Scientist: One target arginine stands out, with nanobody side chains gathered around it on a helical, glutamate-rich surface. The target is a bacterial DUF4351 domain-containing protein, possibly just one domain of it.

Target sequence: MKSFLKKYFDQGRQEGHQEGRQEGEVRLLLRLLRKRFGDLPGWAEERLRLASSAMLETWSERILTASTLDEVFSEQNR

Starting nanobody: QVQLVESGGGSAQPGGSLRLSCAVSGSISFRSSLGWFRQAPGKQRELVARIWGLSGSTNYADSVKGRFTISRDNGWNTVYLQSNSLKPEDSAVYYCNVEQYSASRGREYNYWGQGTQVTVSS

Co-folded model of the target and the binder:
């Protein structure tokens, strides 16, 4: 009983904390992208909506040097 | 679970206005979009307007641009469609929609209201 219920509750709590952290990261990145590039097109907002932590980290680094919005979200490394 | 209840439909004269409301219950994640669709008899359901939960960006069908405005309140408990300059072609059942991506389940979920009738006299 304890191990099953504890695992279930721990998994749910961990997922909630991760989602909350990712929301903060996404909202900060969105604010920075808007400052640099203005209103975002739908494709960029869709990418942000589906983003993993790894993708957010990559894009956050690129925003400092990218010249265009496409370069931030590019699948090709530079 | 998300539940949606539309209100504010009814009859209007050409050139008139209606304000549709959608009461939203349940948790709405930052990964959601909230929108309005409509379906006239014999036609497919079509997007009217959408607002993204994350960015607040909006998207409108060409047929309603400049006439309809989607919005939501500060608490994200209600989504609105301000429908101005109504035409007989706007007559349809209007449905509130939430599309929500679940990161834990890796899939999209769609939630729909029951619909509210808008009738613009010809």
């Amino acid at each position: 009983m304890k191990s099953f219920l504890k695992k279930y509750f721990d998994q749910g709590r961990q997922e909630g904390h991760q989602e909350g952290r990712q929301e903060g990261e996404v909202r900060l990145l969105l604010r920075l992208l808007r400052k640099r590039f203005g209103d975002l097109p739908g494709w960029a907002e869709e990418r942000l909506r589906l983003a993993s932590s790894a993708m957010l980290e990559t894009w956050s680094e690129r925003i400092l040097t990218a010249s265009t919005l496409d370069e931030v979200f590019s699948e090709q490394n530079r | 679970q998300v539940q949606l209840v539309e209100s504010g439909g009814g009859s209007a004269q050409p050139g008139g206005s209606l304000r549709l409301s959608c009461a939203v219950s349940g948790s709405i994640s930052f990964r959601s979009s909230l929108g309005w669709f409509r379906q006239a008899p014999g036609k497919q359901r079509e997007l009217v307007a959408r607002i993204w939960g994350l960015s607040g960006s909006t998207n409108y069908a060409d047929s309603v641009k400049g006439r309809f405005t989607i919005s939501r309140d500060n608490g994200w408990n209600t989504v609105y469609l301000q429908s101005n300059s109504l035409k007989p072609e706007d007559s349809a059942v209007y449905y509130c929609n939430v599309e929500q991506y679940s990161a834990s389940r890796g899939r999209e979920y769609n939630y729909w209201g029951q619909g509210t009738q808008v009738t613009v006299s010809s």

Colleague: That is Arg49. Changes are always in the nanobody, numbered sequentially rather than by an antibody scheme, and each variant is compared with the parent, the best design so far. All structures and effects are computed, not measured.

Scientist: What about p.Gly53Ala with p.Ser55Gly, in CDR2? Gly53 grazes target Arg27, and Ser55 hydrogen-bonds to target Glu45.

Colleague: It ranks about the same, so the parent stays. Ala53 still grazes Arg27, while Gly55 only brushes target Leu30, Arg34 and Glu45. The serine's hydrogen bond seems dispensable here.

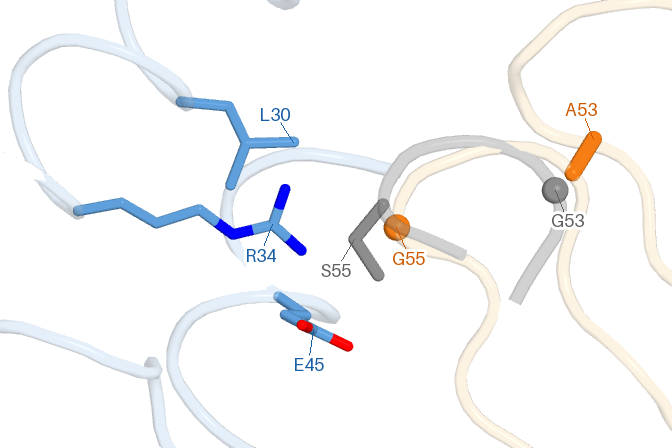
p.Ser55Gly and p.Gly53Ala near target Leu30, Arg34 and Glu45, with old side chains gray, new ones orange and target residues blue. Dashes in these pictures mark polar contacts in a single prediction; the text follows the consensus of the predictions, so the two can differ.

Scientist: And p.Ser33Tyr with p.Ser104Gly? Ser33 in CDR1 has no steady partner, and Ser104 in CDR3 rests against target Glu15.

Colleague: The modelled interaction gets stronger, and both carry forward. Tyr33 hydrogen-bonds to target Glu46 and packs against Arg49, while Gly104 loses its contact. Nanobody Trp52 also gains target Val26, Leu30 and Glu45. Tyrosine plausibly bridges a gap serine cannot, though the changes aren't separated.

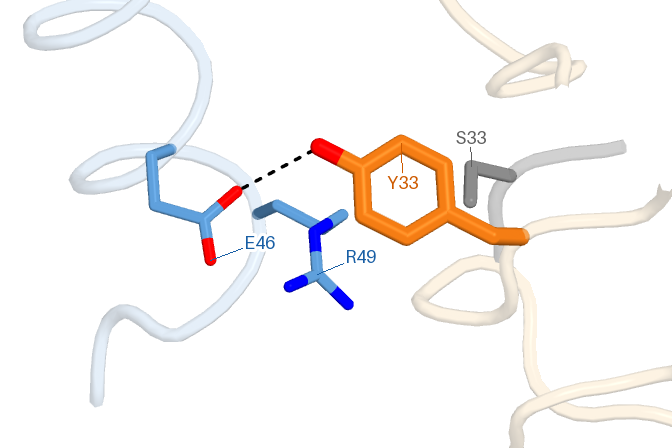
p.Ser33Tyr with target Glu46 and Arg49.

Scientist: What of p.Leu54Phe with p.Ser57Glu? In CDR2, Leu54 lies against target Val26, Arg27 and Leu30, and Ser57 hydrogen-bonds to Glu45.

Colleague: That ranks far lower, with no reliable placement on the target. Glu57 may repel Glu45, and the ring may crowd the helix.

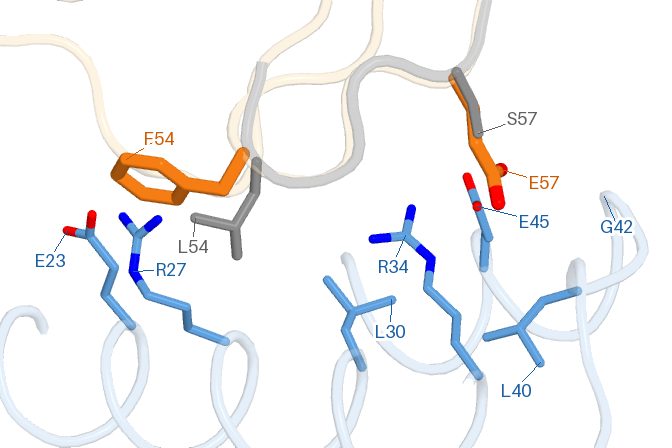
p.Leu54Phe and p.Ser57Glu overlaid on the parent's pose, near target Arg27, Leu30 and Glu45.

Scientist: Suppose Ser57 trades that Glu45 bond through p.Ser57Arg, while p.Gly104Ser reverts a position with no contact?

Colleague: Computed binding goes up, giving a new parent. Arg57 hydrogen-bonds to the backbone of target Leu40 and packs against Gly42 and Glu45. Ser104 finds no steady partner, but nanobody Glu108 regains a salt bridge to Arg49. Arginine's reach and charge probably suit this acidic edge.

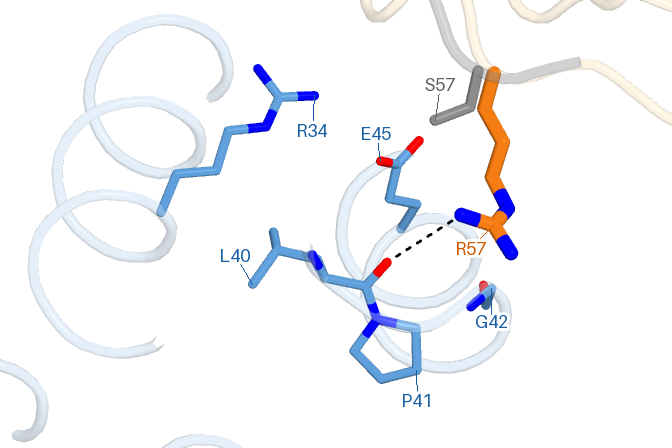
p.Ser57Arg with target Leu40, Gly42 and Glu45.

Scientist: How about p.Phe30Val with p.Tyr33Pro? Phe30 in CDR1 covers target Glu19, Gln22, Glu23 and Val26, and Tyr33 holds Glu46 and Arg49.

Colleague: It is much less likely to bind, by the model, and its position is uncertain. Two rings disappear, and proline may distort the loop.

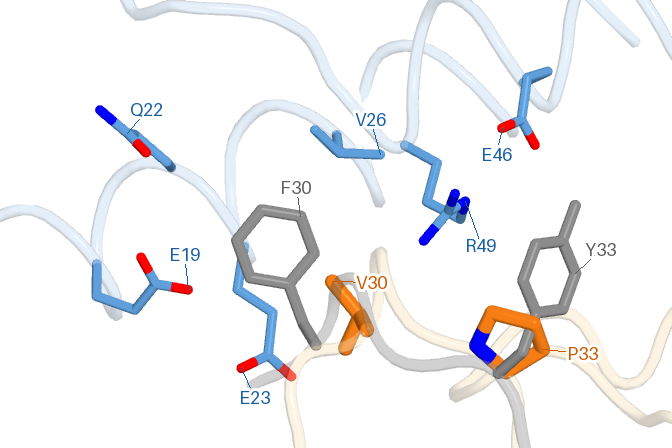
p.Phe30Val and p.Tyr33Pro overlaid on the parent's pose, near target Val26, Glu46 and Arg49.

Scientist: And p.Arg31Trp with p.Glu108Pro? Arg31 forms a salt bridge with target Glu19 and hydrogen-bonds to Gln22 and the backbones of Arg49 and Ala51. Glu108 pairs with Arg49.

Colleague: They are expected to hurt badly, and no dependable arrangement emerges. Neither replacement can form a salt bridge, and tryptophan is unlikely to reproduce arginine's fan of hydrogen bonds.

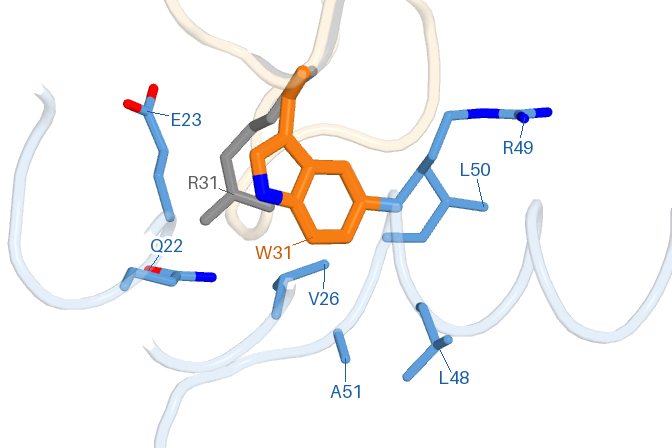
p.Arg31Trp with target Gln22, Arg49 and Ala51.

Scientist: What if p.Phe30His and p.Arg31Ser replace the ring on Val26 and the bridge to Glu19?

Colleague: Computed binding drops sharply, with no trustworthy pose. Histidine is more polar than phenylalanine, and serine is probably too short to reach arginine's partners.

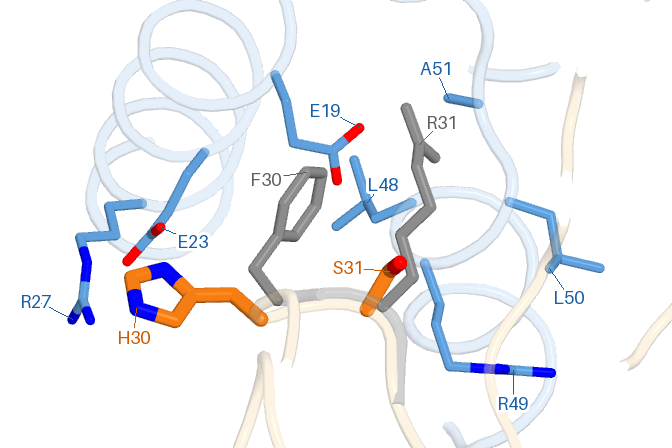
p.Phe30His and p.Arg31Ser overlaid on the parent's pose, near target Glu19, Glu23 and Arg49.

Scientist: Take p.Ser29Arg with p.Phe30Ser. Ser29 hydrogen-bonds to target Glu19, beside Phe30's patch.

Colleague: The variant ranks far lower and cannot be placed confidently. Arginine could in principle pair with Glu19, but that may not offset losing the ring's broad surface.

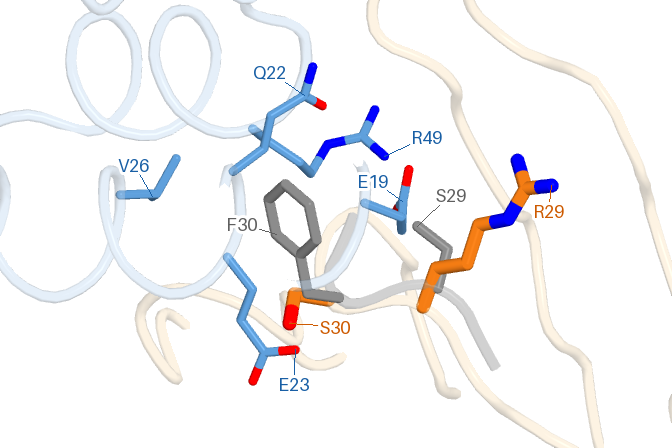
p.Ser29Arg and p.Phe30Ser overlaid on the parent's pose, near target Glu19, Gln22 and Val26.

Scientist: What about p.Tyr33Gly with p.Leu54Ile? Tyr33 meets Glu46 and Arg49, and Leu54 now touches target Glu23 besides Val26, Arg27 and Leu30.

Colleague: The modelled interaction gets much weaker, and the docking is unresolved. Glycine removes the ring, while isoleucine branches nearer the backbone and may fit differently despite its similar greasiness.

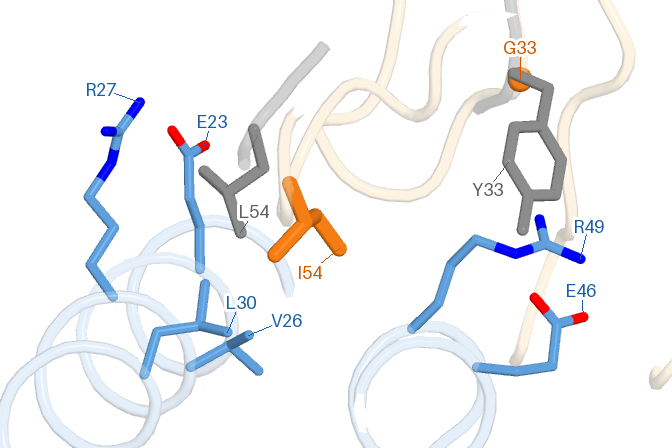
p.Tyr33Gly and p.Leu54Ile overlaid on the parent's pose, near target Val26, Leu30 and Glu46.

Scientist: And p.Phe30Ile with p.Arg31Thr, where the parent contacts Glu19 and Gln22 through both residues?

Colleague: By the model, binding is far less likely, with no settled pose. Isoleucine lacks the flat face and threonine the length and charge; either could matter.

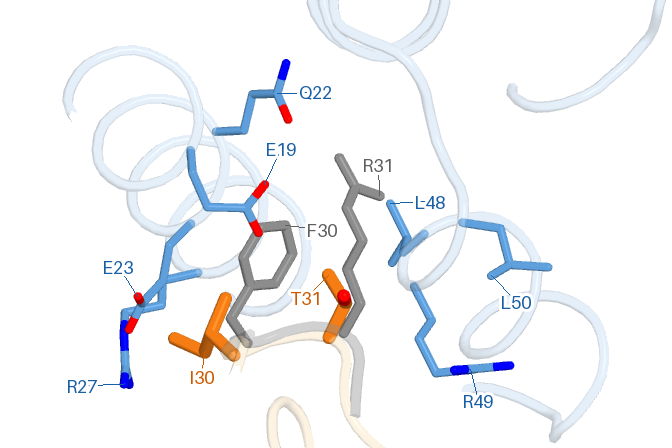
p.Phe30Ile and p.Arg31Thr overlaid on the parent's pose, near target Glu19, Gln22 and Arg49.

Scientist: How do p.Phe30Leu and p.Leu54Val fare? Both old residues pack against target Glu23 and Val26.

Colleague: They rank far lower, leaving the geometry in doubt. Both side chains stay hydrophobic but shrink, which suggests that shape matters around Val26.

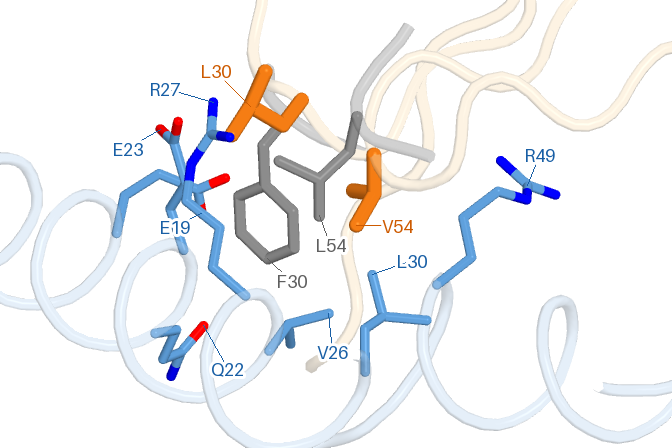
p.Phe30Leu and p.Leu54Val overlaid on the parent's pose, near target Glu23, Val26 and Leu30.

Scientist: What of p.Tyr33Asp with p.Glu108Gln? Both old residues meet Arg49, and Tyr33 also bonds to Glu46.

Colleague: Computed binding falls steeply, without a reliable complex. Aspartate may repel Glu46, and glutamine gives up the charge that pairs with Arg49.

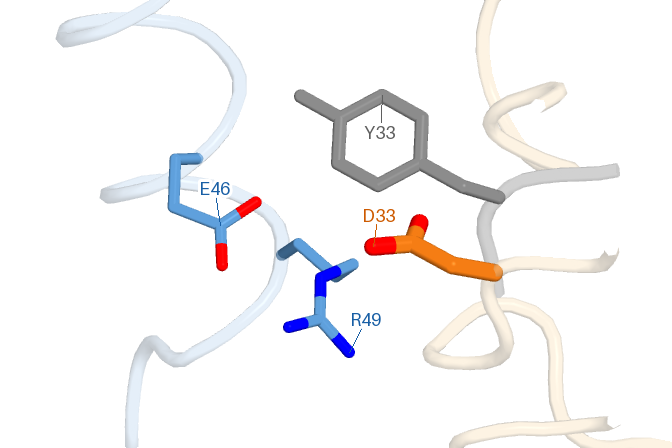
p.Tyr33Asp with target Glu46 and Arg49.

Scientist: And p.Tyr33Arg with p.Leu54Tyr, replacing the Glu46 partner and the leucine against Val26 and Leu30?

Colleague: That is expected to hurt greatly, and the placement is again uncertain. Arg33 might be repelled by Arg49, and tyrosine may be too bulky for leucine's spot.

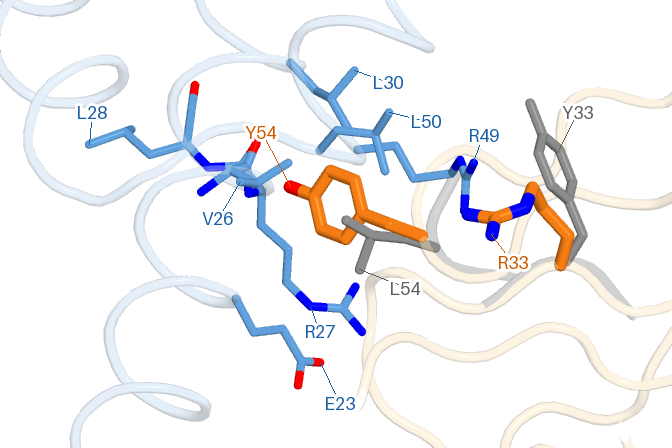
p.Tyr33Arg and p.Leu54Tyr overlaid on the parent's pose, near target Val26, Leu30 and Arg49.

Scientist: What about p.Ser29Thr with p.Gly53Ala? Ser29 hydrogen-bonds to Glu19, and Gly53 currently has no steady partner.

Colleague: It ranks higher and becomes the parent. Thr29 merely grazes Glu19, Ala53 makes no steady contact, and Phe30 loses Glu19. The contacts don't explain the gain, though both changes might stiffen their loops.

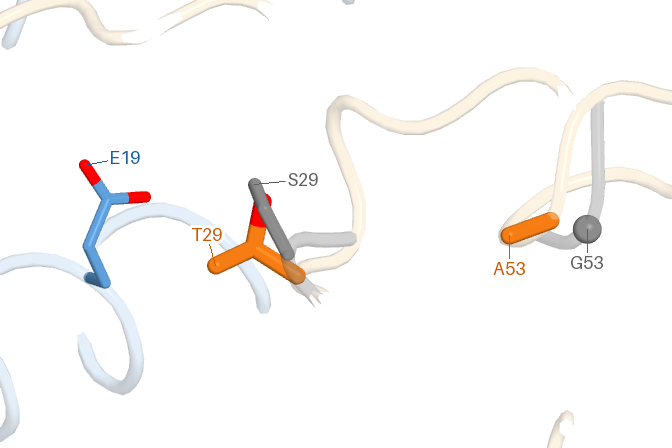
p.Ser29Thr and p.Gly53Ala with target Glu19.

Scientist: Now p.Tyr33Asn with p.Leu54Ile? Tyr33 packs against both Glu46 and Arg49, and Leu54 still spans Glu23, Val26, Arg27 and Leu30.

Colleague: The modelled interaction weakens greatly, with no dependable pose. Asparagine can donate a hydrogen bond but may lack the reach, and isoleucine's shape is again suspect.

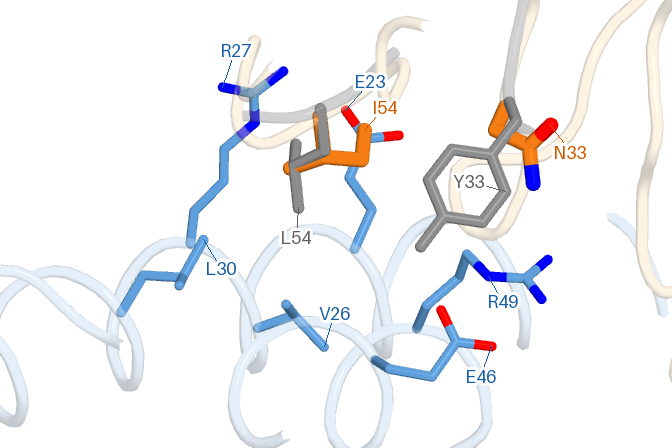
p.Tyr33Asn and p.Leu54Ile overlaid on the parent's pose, near target Leu30, Glu46 and Arg49.

Scientist: And p.Phe30Tyr with p.Leu54His, at the two residues sharing Glu23 and Val26?

Colleague: That is much less likely to bind, by the model, and no clear arrangement appears. Both add polar groups near Val26, where burying them may be costly.

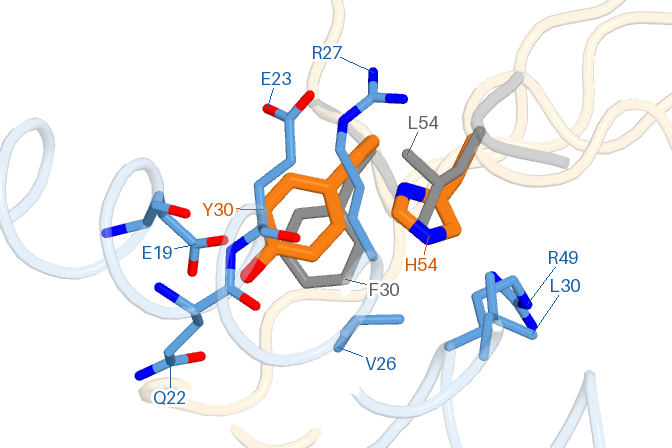
p.Phe30Tyr and p.Leu54His overlaid on the parent's pose, near target Glu23, Val26 and Leu30.

Scientist: How about p.Tyr33Ser with p.Ser55Ala? The old residues hydrogen-bond to Glu46 and Glu45, respectively.

Colleague: Computed binding goes down, so the parent stays. Ser33 has no steady contact, Ala55 only packs against Glu45, and Trp52 loses target Leu30 and Glu45. Since the earlier glycine at 55 is tolerated, the missing tyrosine seems the likelier cause.

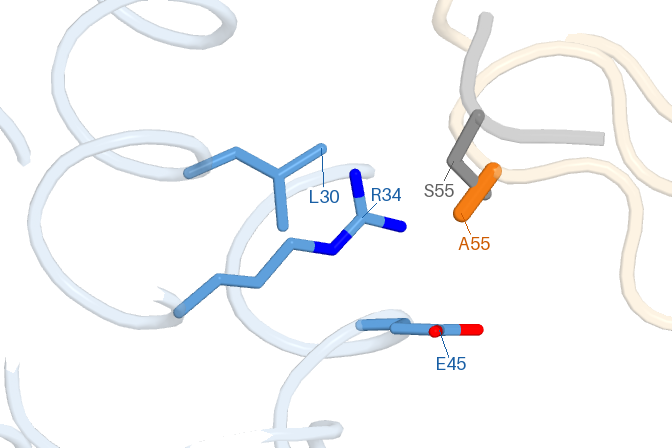
p.Ser55Ala with target Leu30, Arg34 and Glu45.

Scientist: What of p.Ser55Asp with p.Arg57His? Both old residues touch Glu45, and Arg57 also reaches Leu40 and Gly42.

Colleague: The pair ranks far lower and has no trustworthy placement. An acid arrives beside Glu45 as a positive charge leaves, so repulsion is plausible.

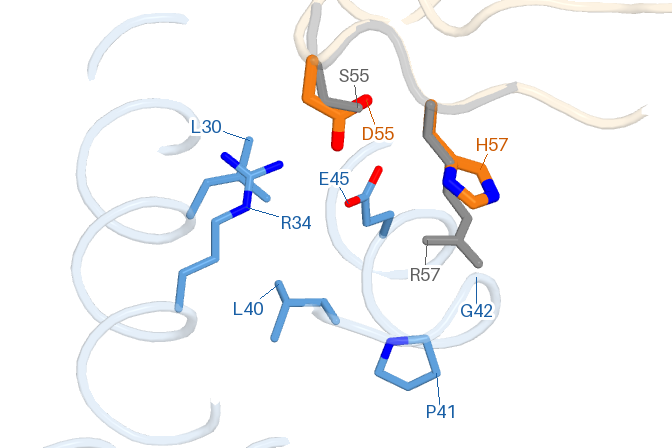
p.Ser55Asp and p.Arg57His overlaid on the parent's pose, near target Leu40, Gly42 and Glu45.

Scientist: And p.Leu54Phe with p.Arg57Ser? Leu54 covers its patch around Val26, and Arg57 bonds to the Leu40 backbone.

Colleague: The modelled interaction gets much weaker. Phe54 keeps leucine's partners and Ser57 hydrogen-bonds to Glu45, but the Leu40 bond goes and Trp52 loses target Leu30. The larger ring may displace Trp52, although losing arginine could matter too.

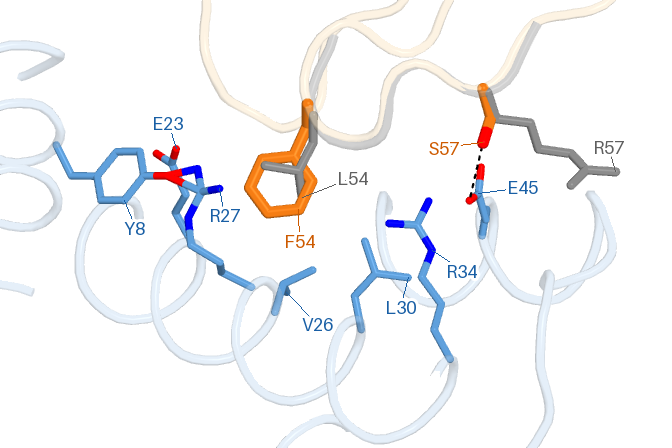
p.Leu54Phe and p.Arg57Ser with target Val26, Arg27, Leu30 and Glu45.

Scientist: Which design comes out best, then?

Colleague: The one carrying p.Ser29Thr, p.Ser33Tyr, p.Gly53Ala and p.Ser57Arg. It ranks far higher than the start, with a confidently predicted interface.

Final nanobody: QVQLVESGGGSAQPGGSLRLSCAVSGSITFRSYLGWFRQAPGKQRELVARIWALSGRTNYADSVKGRFTISRDNGWNTVYLQSNSLKPEDSAVYYCNVEQYSASRGREYNYWGQGTQVTVSS

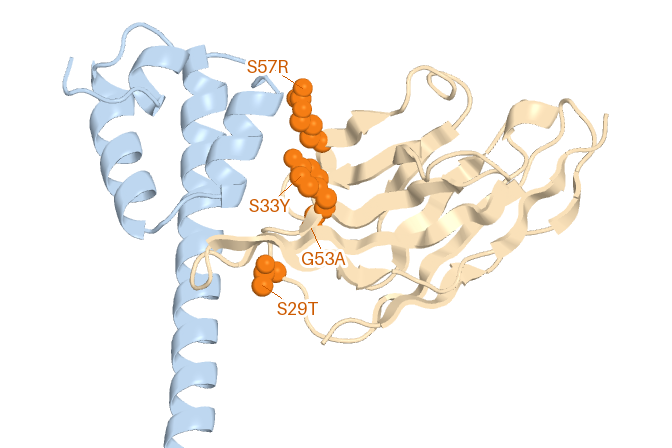
The final complex, target pale blue and nanobody pale orange, with side chains that differ from the start as orange spheres.

Scientist: What does this target want from a binder?

Colleague: The predictions favor nonpolar Phe30 and Leu54 against the target helix around Val26, and Arg31 linking target Glu19 and Gln22 to the backbone at Arg49 and Ala51. They favor aromatic Tyr33 and Trp52 against Arg49, with acidic Glu108 pairing with it, and a long, positive Arg57 by target Leu40 and Glu45. Nanobody Tyr101 rests against target Leu50, but is never varied.

Because the changes come in pairs, individual blame remains an inference. Still, the predictions favor small side chains at nanobody positions 29, 53 and 55, and argue against reshaping 30 or 54, replacing Arg31, or placing acids at 33, 55 or 57, beside the target's Glu45 and Glu46.